The starting design, an antibody Fv, sat against an acidic face of a DUF2750 domain-containing protein from Photobacterium. Every structure and every effect on binding described here came from computation, not experiment.

Target: MTKLTADIQANKDLFVTDTQETRIVWGLCNEEGDWLSVESSEFEESEVMPFWSTEADAKVQCEEEWAEFTPTEVPLDVFLEDWMITLSEDEVLVGLNWNSSLEGTETEATNVAKLYL

Starting design: VH: EVQLLESGGGLVQPGGSLRLSCAASGFSINTLRLSWVRQAPGKGLEWVSSIRRVGDRTYYADSVKGRFTISRDNSKNTLYLQMNSLRAEDTAVYYCARRRLGPTDNSYGRDVWGQGTTVTVSS VL: QAVLTQPASLSASPGASASLTCTLRSGINVGDYHIYWYQQKPGSPPQYLLRYTSVSDKQQGSGVPSRFSGSKDASANAGILLISGLQSEDEADYYCMIIHGGRLVFGGGTKLTVL

The two are predicted to dock like this:
Amino acid sequence: MTKLTADIQANKDLFVTDTQETRIVWGLCNEEGDWLSVESSEFEESEVMPFWSTEADAKVQCEEEWAEFTPTEVPLDVFLEDWMITLSEDEVLVGLNWNSSLEGTETEATNVAKLYL
Amino acid sequence: EVQLLESGGGLVQPGGSLRLSCAASGFSINTLRLSWVRQAPGKGLEWVSSIRRVGDRTYYADSVKGRFTISRDNSKNTLYLQMNSLRAEDTAVYYCARRRLGPTDNSYGRDVWGQGTTVTVSS
Amino acid sequence: QAVLTQPASLSASPGASASLTCTLRSGINVGDYHIYWYQQKPGSPPQYLLRYTSVSDKQQGSGVPSRFSGSKDASANAGILLISGLQSEDEADYYCMIIHGGRLVFGGGTKLTVL
Repeated sequence: MTKLTADIQANKDLFVTDTQETRIVWGLCNEEGDWLSVESSEFEESEVMPFWSTEADAKVQCEEEWAEFTPTEVPLDVFLEDWMITLSEDEVLVGLNWNSSLEGTETEATNVAKLYL
Repeated sequence: EVQLLESGGGLVQPGGSLRLSCAASGFSINTLRLSWVRQAPGKGLEWVSSIRRVGDRTYYADSVKGRFTISRDNSKNTLYLQMNSLRAEDTAVYYCARRRLGPTDNSYGRDVWGQGTTVTVSS
Repeated sequence: QAVLTQPASLSASPGASASLTCTLRSGINVGDYHIYWYQQKPGSPPQYLLRYTSVSDKQQGSGVPSRFSGSKDASANAGILLISGLQSEDEADYYCMIIHGGRLVFGGGTKLTVL
């Protein structure tokens, strides 16, 4: 089943370790080529784009209003080098390994690469 | 085919109002960042306003803040710019432009610009 | 204290190369931005040329010839548009753009003359 738990920090750490091994990050994309983003629960008037370290954990989310989305891979290098700049341009926060209750890390795109030091 | 078509330009007196429309076809505007960019005769490109999907958060150039309002109607797939208290320096060709949310590299989103609509503010 | 600075004009001969600069002000770093380039010919809307971020992360606009390329000069804090093999049709205004603080910020434009 899923690796993700209620321990938000452990899920964030797992994101880094899993993706360092697989070199793959998973987001949610629909047939129109739009990537899922949502309103932040922590930050006023902020948008968050969530990502997962495994296809299985991303797939858990593809129900109800998110049923149109499919887990879609992004190479880790592209995620860190291109996506983080793009999301920073758009003032979109990054969600990392949100659990099945949609609880998890929301962070500035500019801080994500630092996690891989 | 992906297109943006601006309309609503014209001649207006200083202090007047005008509403520009930008009709999109071939894609949905509800997941995109949309912008108005203008170009005064013989001048460079000037960003005017942007709107993004979440919370309809809006951004304005200092030169138009408080006078212009960007909005969208997802049911009509149309972006608007309401321009009030118009001044001679607002005379320009107004373009709408889209930017897909997410990376622009690889096979995702290309910049799409309309052909523009002309606003002339003159006595 | 413009965010982006471009020279107002540049001239170069057919067949030569032109190097157009887009300098970011102090306090922001070219390495943190996608640099977008647009061409505009008289009487026409701007046309997207390319985006440059790094050697491994760049995008050519649809139908844009490979003789147009981008780069960054970190020591000058600048984006560079290189046009090689100049042709008379390359005579145009060229704008750089970044997204900064959620805003689209254009340079003032460079008028390229090919003679």

Binder residues carry H: or L: for the heavy or light chain, target residues have no prefix, and numbering is sequential along each chain. Heavy-chain arginines formed salt bridges across the site: H:R33 with D90, H:R53 with E47, H:R57 with E91, and H:R99 with E89 and D90. H:P103 rested on W83, while the light chain lay along the helical residues D82, I85, T86 and E89.

The first variant carried L:H34T in CDR-L1. The histidine had hydrogen-bonded to D82 and T86 and pressed against D82, I85 and E89. Put simply, the edit was predicted to make the binder stick less tightly, and the start remained the parent sequence. The variant could not be placed reliably on the target, though threonine was plausibly too short to span the same residues.

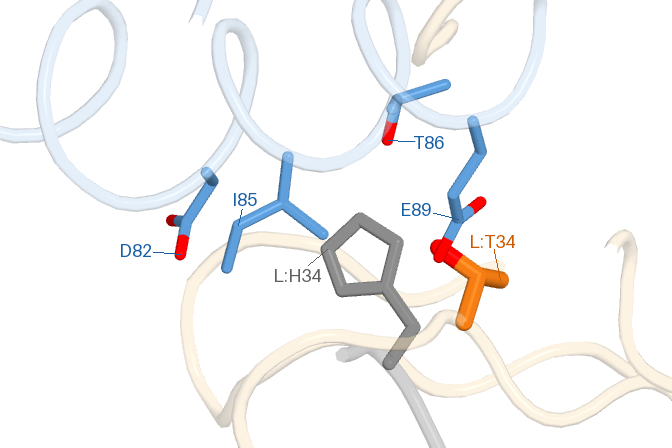
L:H34T beside D82, I85, T86 and E89, with the old side chain gray, the new one orange and target residues blue. Each close-up shows one of several predicted models, with close polar atoms joined by dashes; the text follows the consensus of the predictions, so the two can differ.

L:D57I replaced a CDR-L2 aspartate that lay against D82, another negative charge. When it was introduced into the parent sequence, predicted binding improved greatly, and the edit was carried forward. Isoleucine touched V78 and D82, probably trading electrostatic repulsion for nonpolar contact.

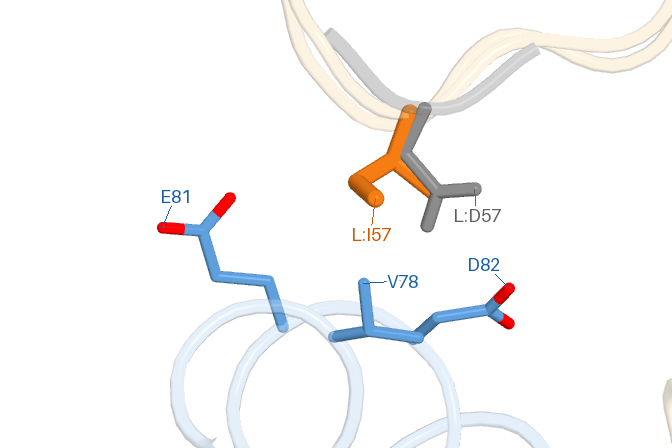
L:D57I with V78, E81 and D82.

H:R33I in CDR-H1 came with H:R57K in CDR-H2. The former arginine had paired with D90, while the latter by now only grazed E45. The model indicated a stronger interface, and both edits entered the parent sequence. H:I33 leaned on D90, H:K57 formed a salt bridge with E91, and H:R52 gained one with E47. The neighboring loops may have fitted better, but neither edit could be credited alone.

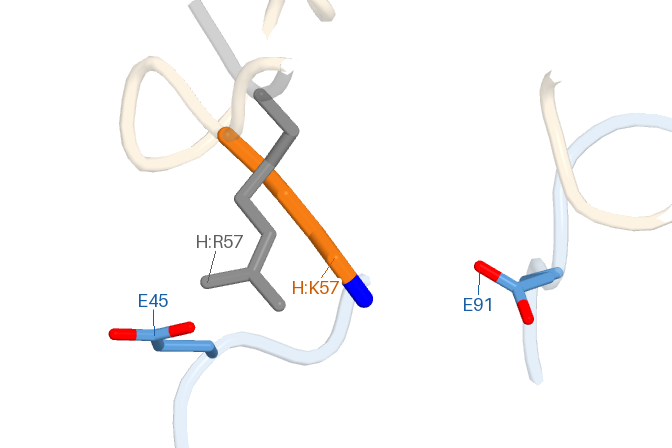
H:R57K with E45 and E91.

H:Y108H changed a CDR-H3 tyrosine that just brushed T86. By the model's reckoning, this variant was about as good a binder as the parent sequence, which was kept. Histidine made no lasting contact, suggesting that this position contributed little with either ring.

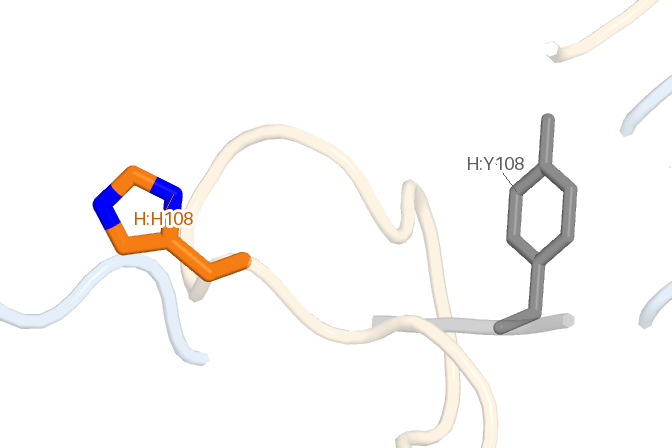
H:Y108H, with the old binder laid onto the new pose and no target residue near enough to draw.

H:R100M, also in CDR-H3, replaced an arginine salt-bridged to D34. In this variant, predicted recognition of the target was poorer than in the parent sequence. Methionine found no stable partner, the binder shifted, and H:T31 lost its hydrogen bond to D34. The charge pair had probably helped hold this edge of the interface in place.

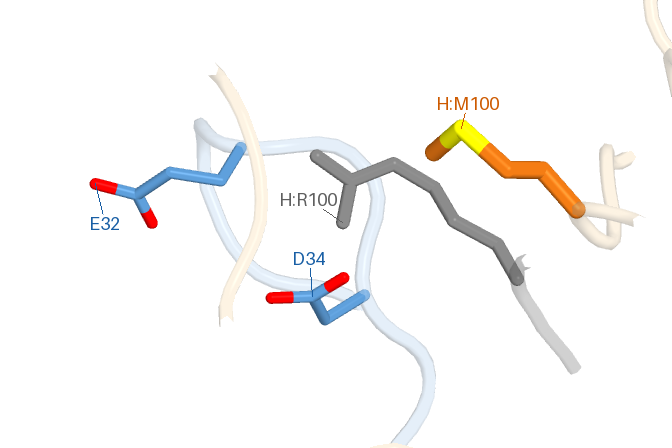
H:R100M with E32 and D34.

H:R100K exchanged the same partner of D34 for lysine, alongside L:T53V at a CDR-L2 threonine that skimmed E81 and I85. In short, the pair was predicted to loosen binding. Lysine kept the salt bridge and bonded to the backbone of E32. Valine met D82, but L:I57 lost that contact and L:H34 drew away from E89. Conserving the charge was not enough in this combination, although either edit could have been responsible.

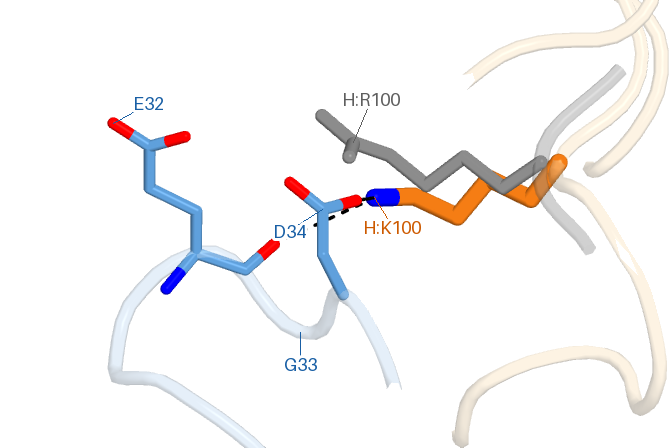
H:R100K with E32, G33 and D34.

H:R52K in CDR-H2 was combined with L:I99V in CDR-L3. The arginine had engaged both the E47 carboxylate and the D90 backbone, and the isoleucine had rested on E89. When both edits were introduced, modelled binding weakened. Valine still reached E89, but lysine kept only the backbone bond. Arginine's broad guanidinium group may have been better at serving two partners, though its effect was not isolated.

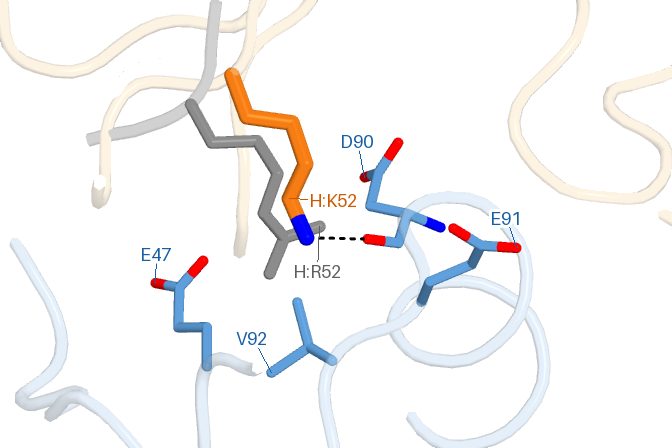
H:R52K with E47, D90, E91 and V92.

H:R100A and H:P103Y altered CDR-H3, where the arginine had paired with D34 and the proline had lain on D82 and W83. The model indicated a weaker interface. Tyrosine reached M49, W83, T86 and L87 and hydrogen-bonded to D90, but alanine made no steady contact and H:T31 let go of D34. Losing D34 may have outweighed any benefit of the tyrosine, whose separate effect remained unknown.

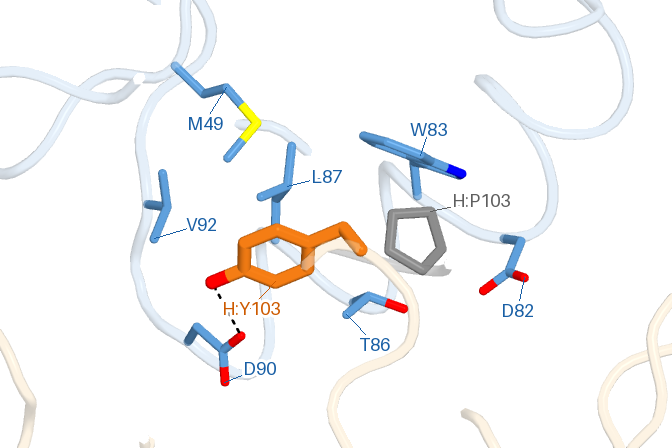
H:P103Y with M49, W83, T86, L87, D90 and their neighbors.

H:V54N replaced a CDR-H2 valine nestled against V38, E39 and E47, while L:G31I replaced a CDR-L1 glycine at the fringe of I85. By the model's reckoning, the variant bound about as well as the parent sequence, and it was not adopted. Asparagine held no steady contact, and isoleucine still only grazed I85. New contacts of H:P103 with W35 and L:S56 with E81 may have offset the lost packing.

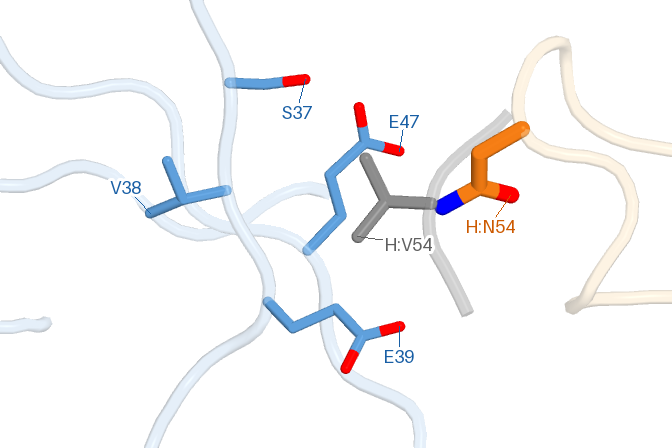
H:V54N with S37, V38, E39 and E47.

L:T53K put a positive charge at the CDR-L2 position that lightly touched E81 and I85. In this variant, computed recognition was far poorer than in the parent sequence. Lysine lay on I85 without forming a salt bridge, and L:H34 lost its packing against D82. An unpaired charge and a disturbed neighbor were possible causes, but the contacts did not fully explain so large a loss.

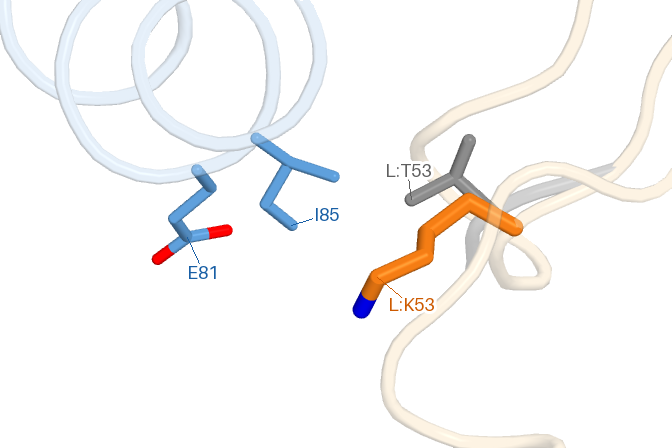
L:T53K with E81 and I85.

H:L101M changed a CDR-H3 leucine seated among M49, L87 and V92. Put simply, the binder was expected to stick less tightly. Methionine left that hydrophobic cluster and made only glancing contact with D90. Branched leucine probably fitted the site better than a flexible chain of similar size.

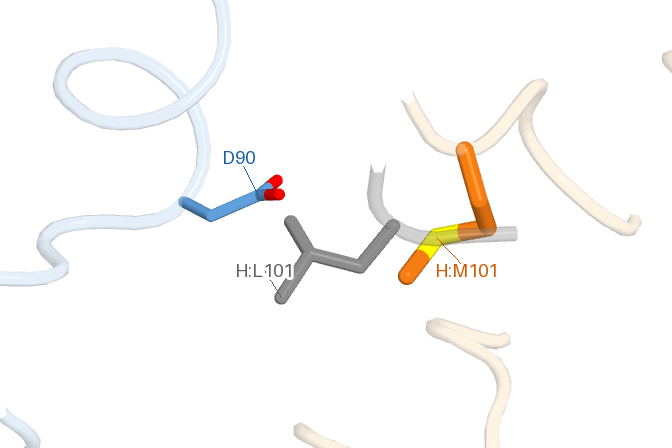
H:L101M near D90, with the old binder laid onto the new pose.

H:G102L added a side chain to the adjacent glycine, which had scarcely reached T86. When it was introduced, predicted binding improved, and this variant became the parent sequence. Leucine settled against W35, M49, W83, T86 and L87, taking over the M49 contact from H:L101. It likely buried a largely nonpolar patch that glycine had left unfilled.

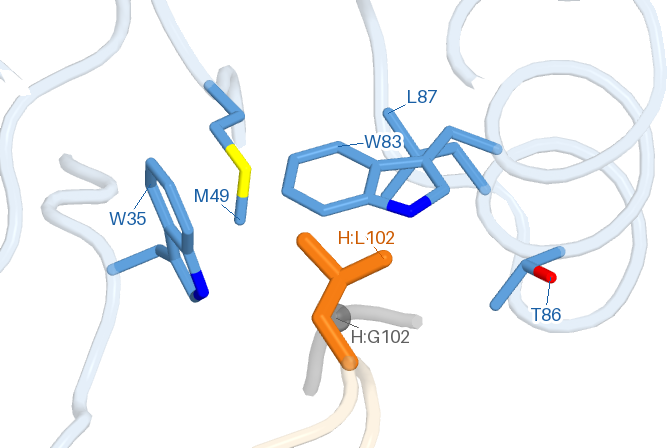
H:G102L with W35, M49, W83, T86 and L87.

L:H34D replaced the CDR-L1 histidine that hydrogen-bonded to D82 and T86 and also touched I85 and E89. The model indicated a much weaker interface. Aspartate kept a bond to T86 but lost D82 and I85 and brought its charge close to E89, which lost its hydrogen bond with L:Y36. Since neutral threonine had also fared worse, the ring's fit probably mattered, with repulsion an added penalty here.

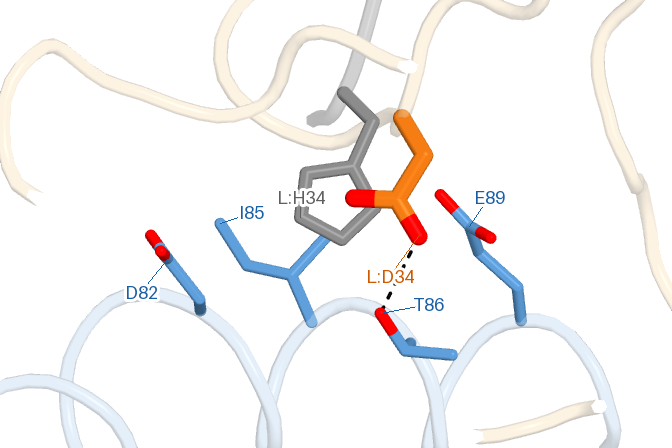
L:H34D with D82, I85, T86 and E89.

H:K57Y in CDR-H2 and L:R51Y in the framework replaced residues salt-bridged to E45 and D82, respectively. By the model's reckoning, this variant was a weaker binder than the parent sequence. H:Y57 lay against E39, E45 and S46, L:Y51 hardly reached D82, and H:Y59 lost its bond to E91. Aromatic packing apparently did not repay the lost charge pairs, though the cost could not be divided between the edits.

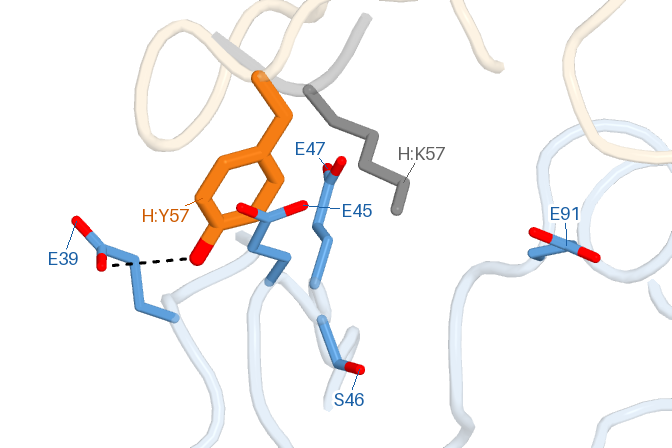
H:K57Y with E39, E45, S46, E47 and E91.

H:R100T replaced the arginine paired with D34, and L:G102K a CDR-L3 glycine whose backbone bonded to that of E89. In this variant, predicted recognition was far poorer than in the parent sequence. Lysine formed a salt bridge with E91 in place of the backbone bond, while threonine found no steady partner and H:T31 lost its bond to D34. The result fitted the earlier losses at H:R100, although the light-chain edit may have added to the damage.

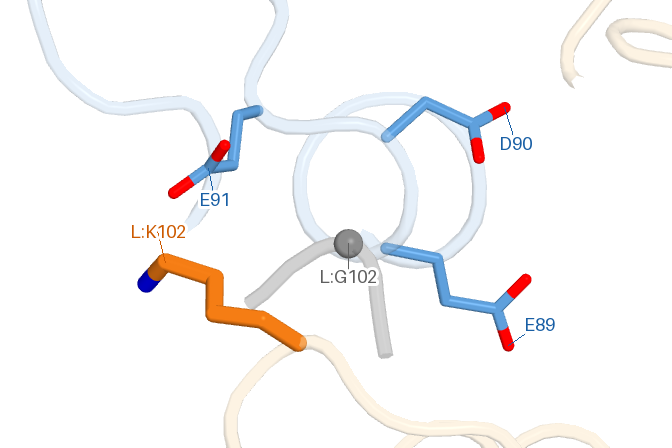
L:G102K with E89, D90 and E91.

H:G55R changed a CDR-H2 glycine in marginal contact with E39. In plain terms, the binder was predicted to stick about as before, and the parent sequence stood. Arginine lay against E39 and formed a salt bridge with it. The cost of desolvating and ordering a long side chain may have cancelled the attraction.

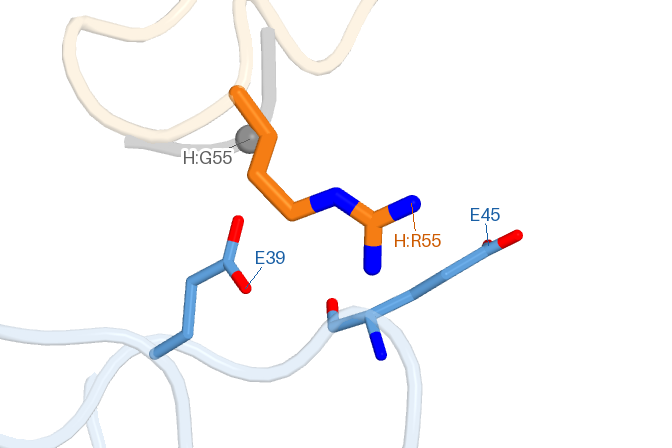
H:G55R with E39 and E45.

H:V54L enlarged the CDR-H2 valine touching E39 and E47, while L:G101H replaced another CDR-L3 glycine bonded to the E89 backbone. When these edits were introduced, modelled binding was essentially unchanged, and neither was kept. Leucine retained E47, histidine rested on E91, and H:K57 lost its salt bridge with E45. Gains and losses may have balanced, but the contacts did not show clearly how.

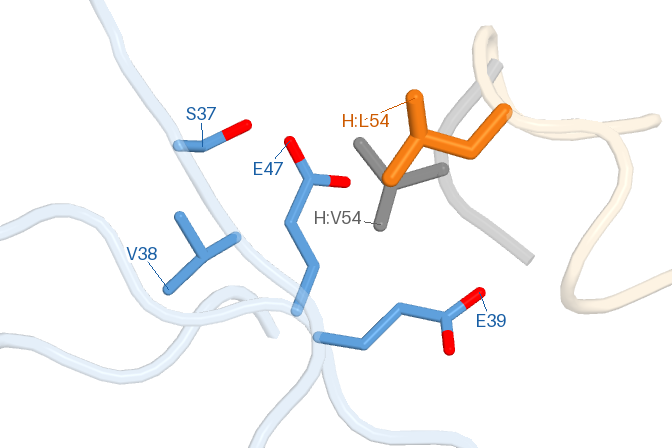
H:V54L with S37, V38, E39 and E47.

The best design overall carried L:D57I, H:R33I, H:R57K and H:G102L. Its interface was modelled with confidence, and it was predicted to bind far better than the start.

Final design: VH: EVQLLESGGGLVQPGGSLRLSCAASGFSINTLILSWVRQAPGKGLEWVSSIRRVGDKTYYADSVKGRFTISRDNSKNTLYLQMNSLRAEDTAVYYCARRRLLPTDNSYGRDVWGQGTTVTVSS VL: QAVLTQPASLSASPGASASLTCTLRSGINVGDYHIYWYQQKPGSPPQYLLRYTSVSIKQQGSGVPSRFSGSKDASANAGILLISGLQSEDEADYYCMIIHGGRLVFGGGTKLTVL

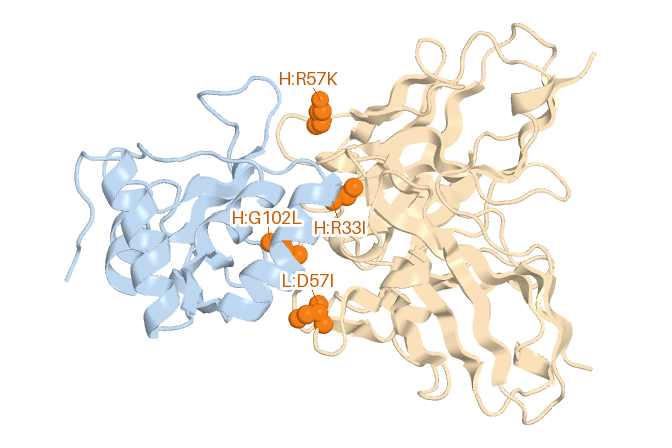
The final complex, with the target pale blue, the binder pale orange and side chains that differ from the start as orange spheres.

The predictions favored a binder that met this target's carboxylates with well-placed positive charges and covered its nonpolar patch with branched side chains. In the best design, H:R100 paired with D34, H:R52 with E47, H:K57 with E45, H:R99 with D90 and L:R51 with D82. Leucines H:L101 and H:L102 together covered W35, M49, W83, L87 and V92. Along the helical stretch, the predictions preferred histidine at L:34, bonding to D82 and T86, and isoleucine over aspartate at L:57. Positions H:54, H:55 and H:108 tolerated the replacements tried.

The predictions argued against acidic side chains beside D82 or E89, methionine at H:101, and giving up H:R100, since every variant lacking it fared worse. Nor did they reward positive charge for its own sake: a new salt bridge at H:55 brought no clear gain, and an unpaired lysine at L:53 was strongly disfavored.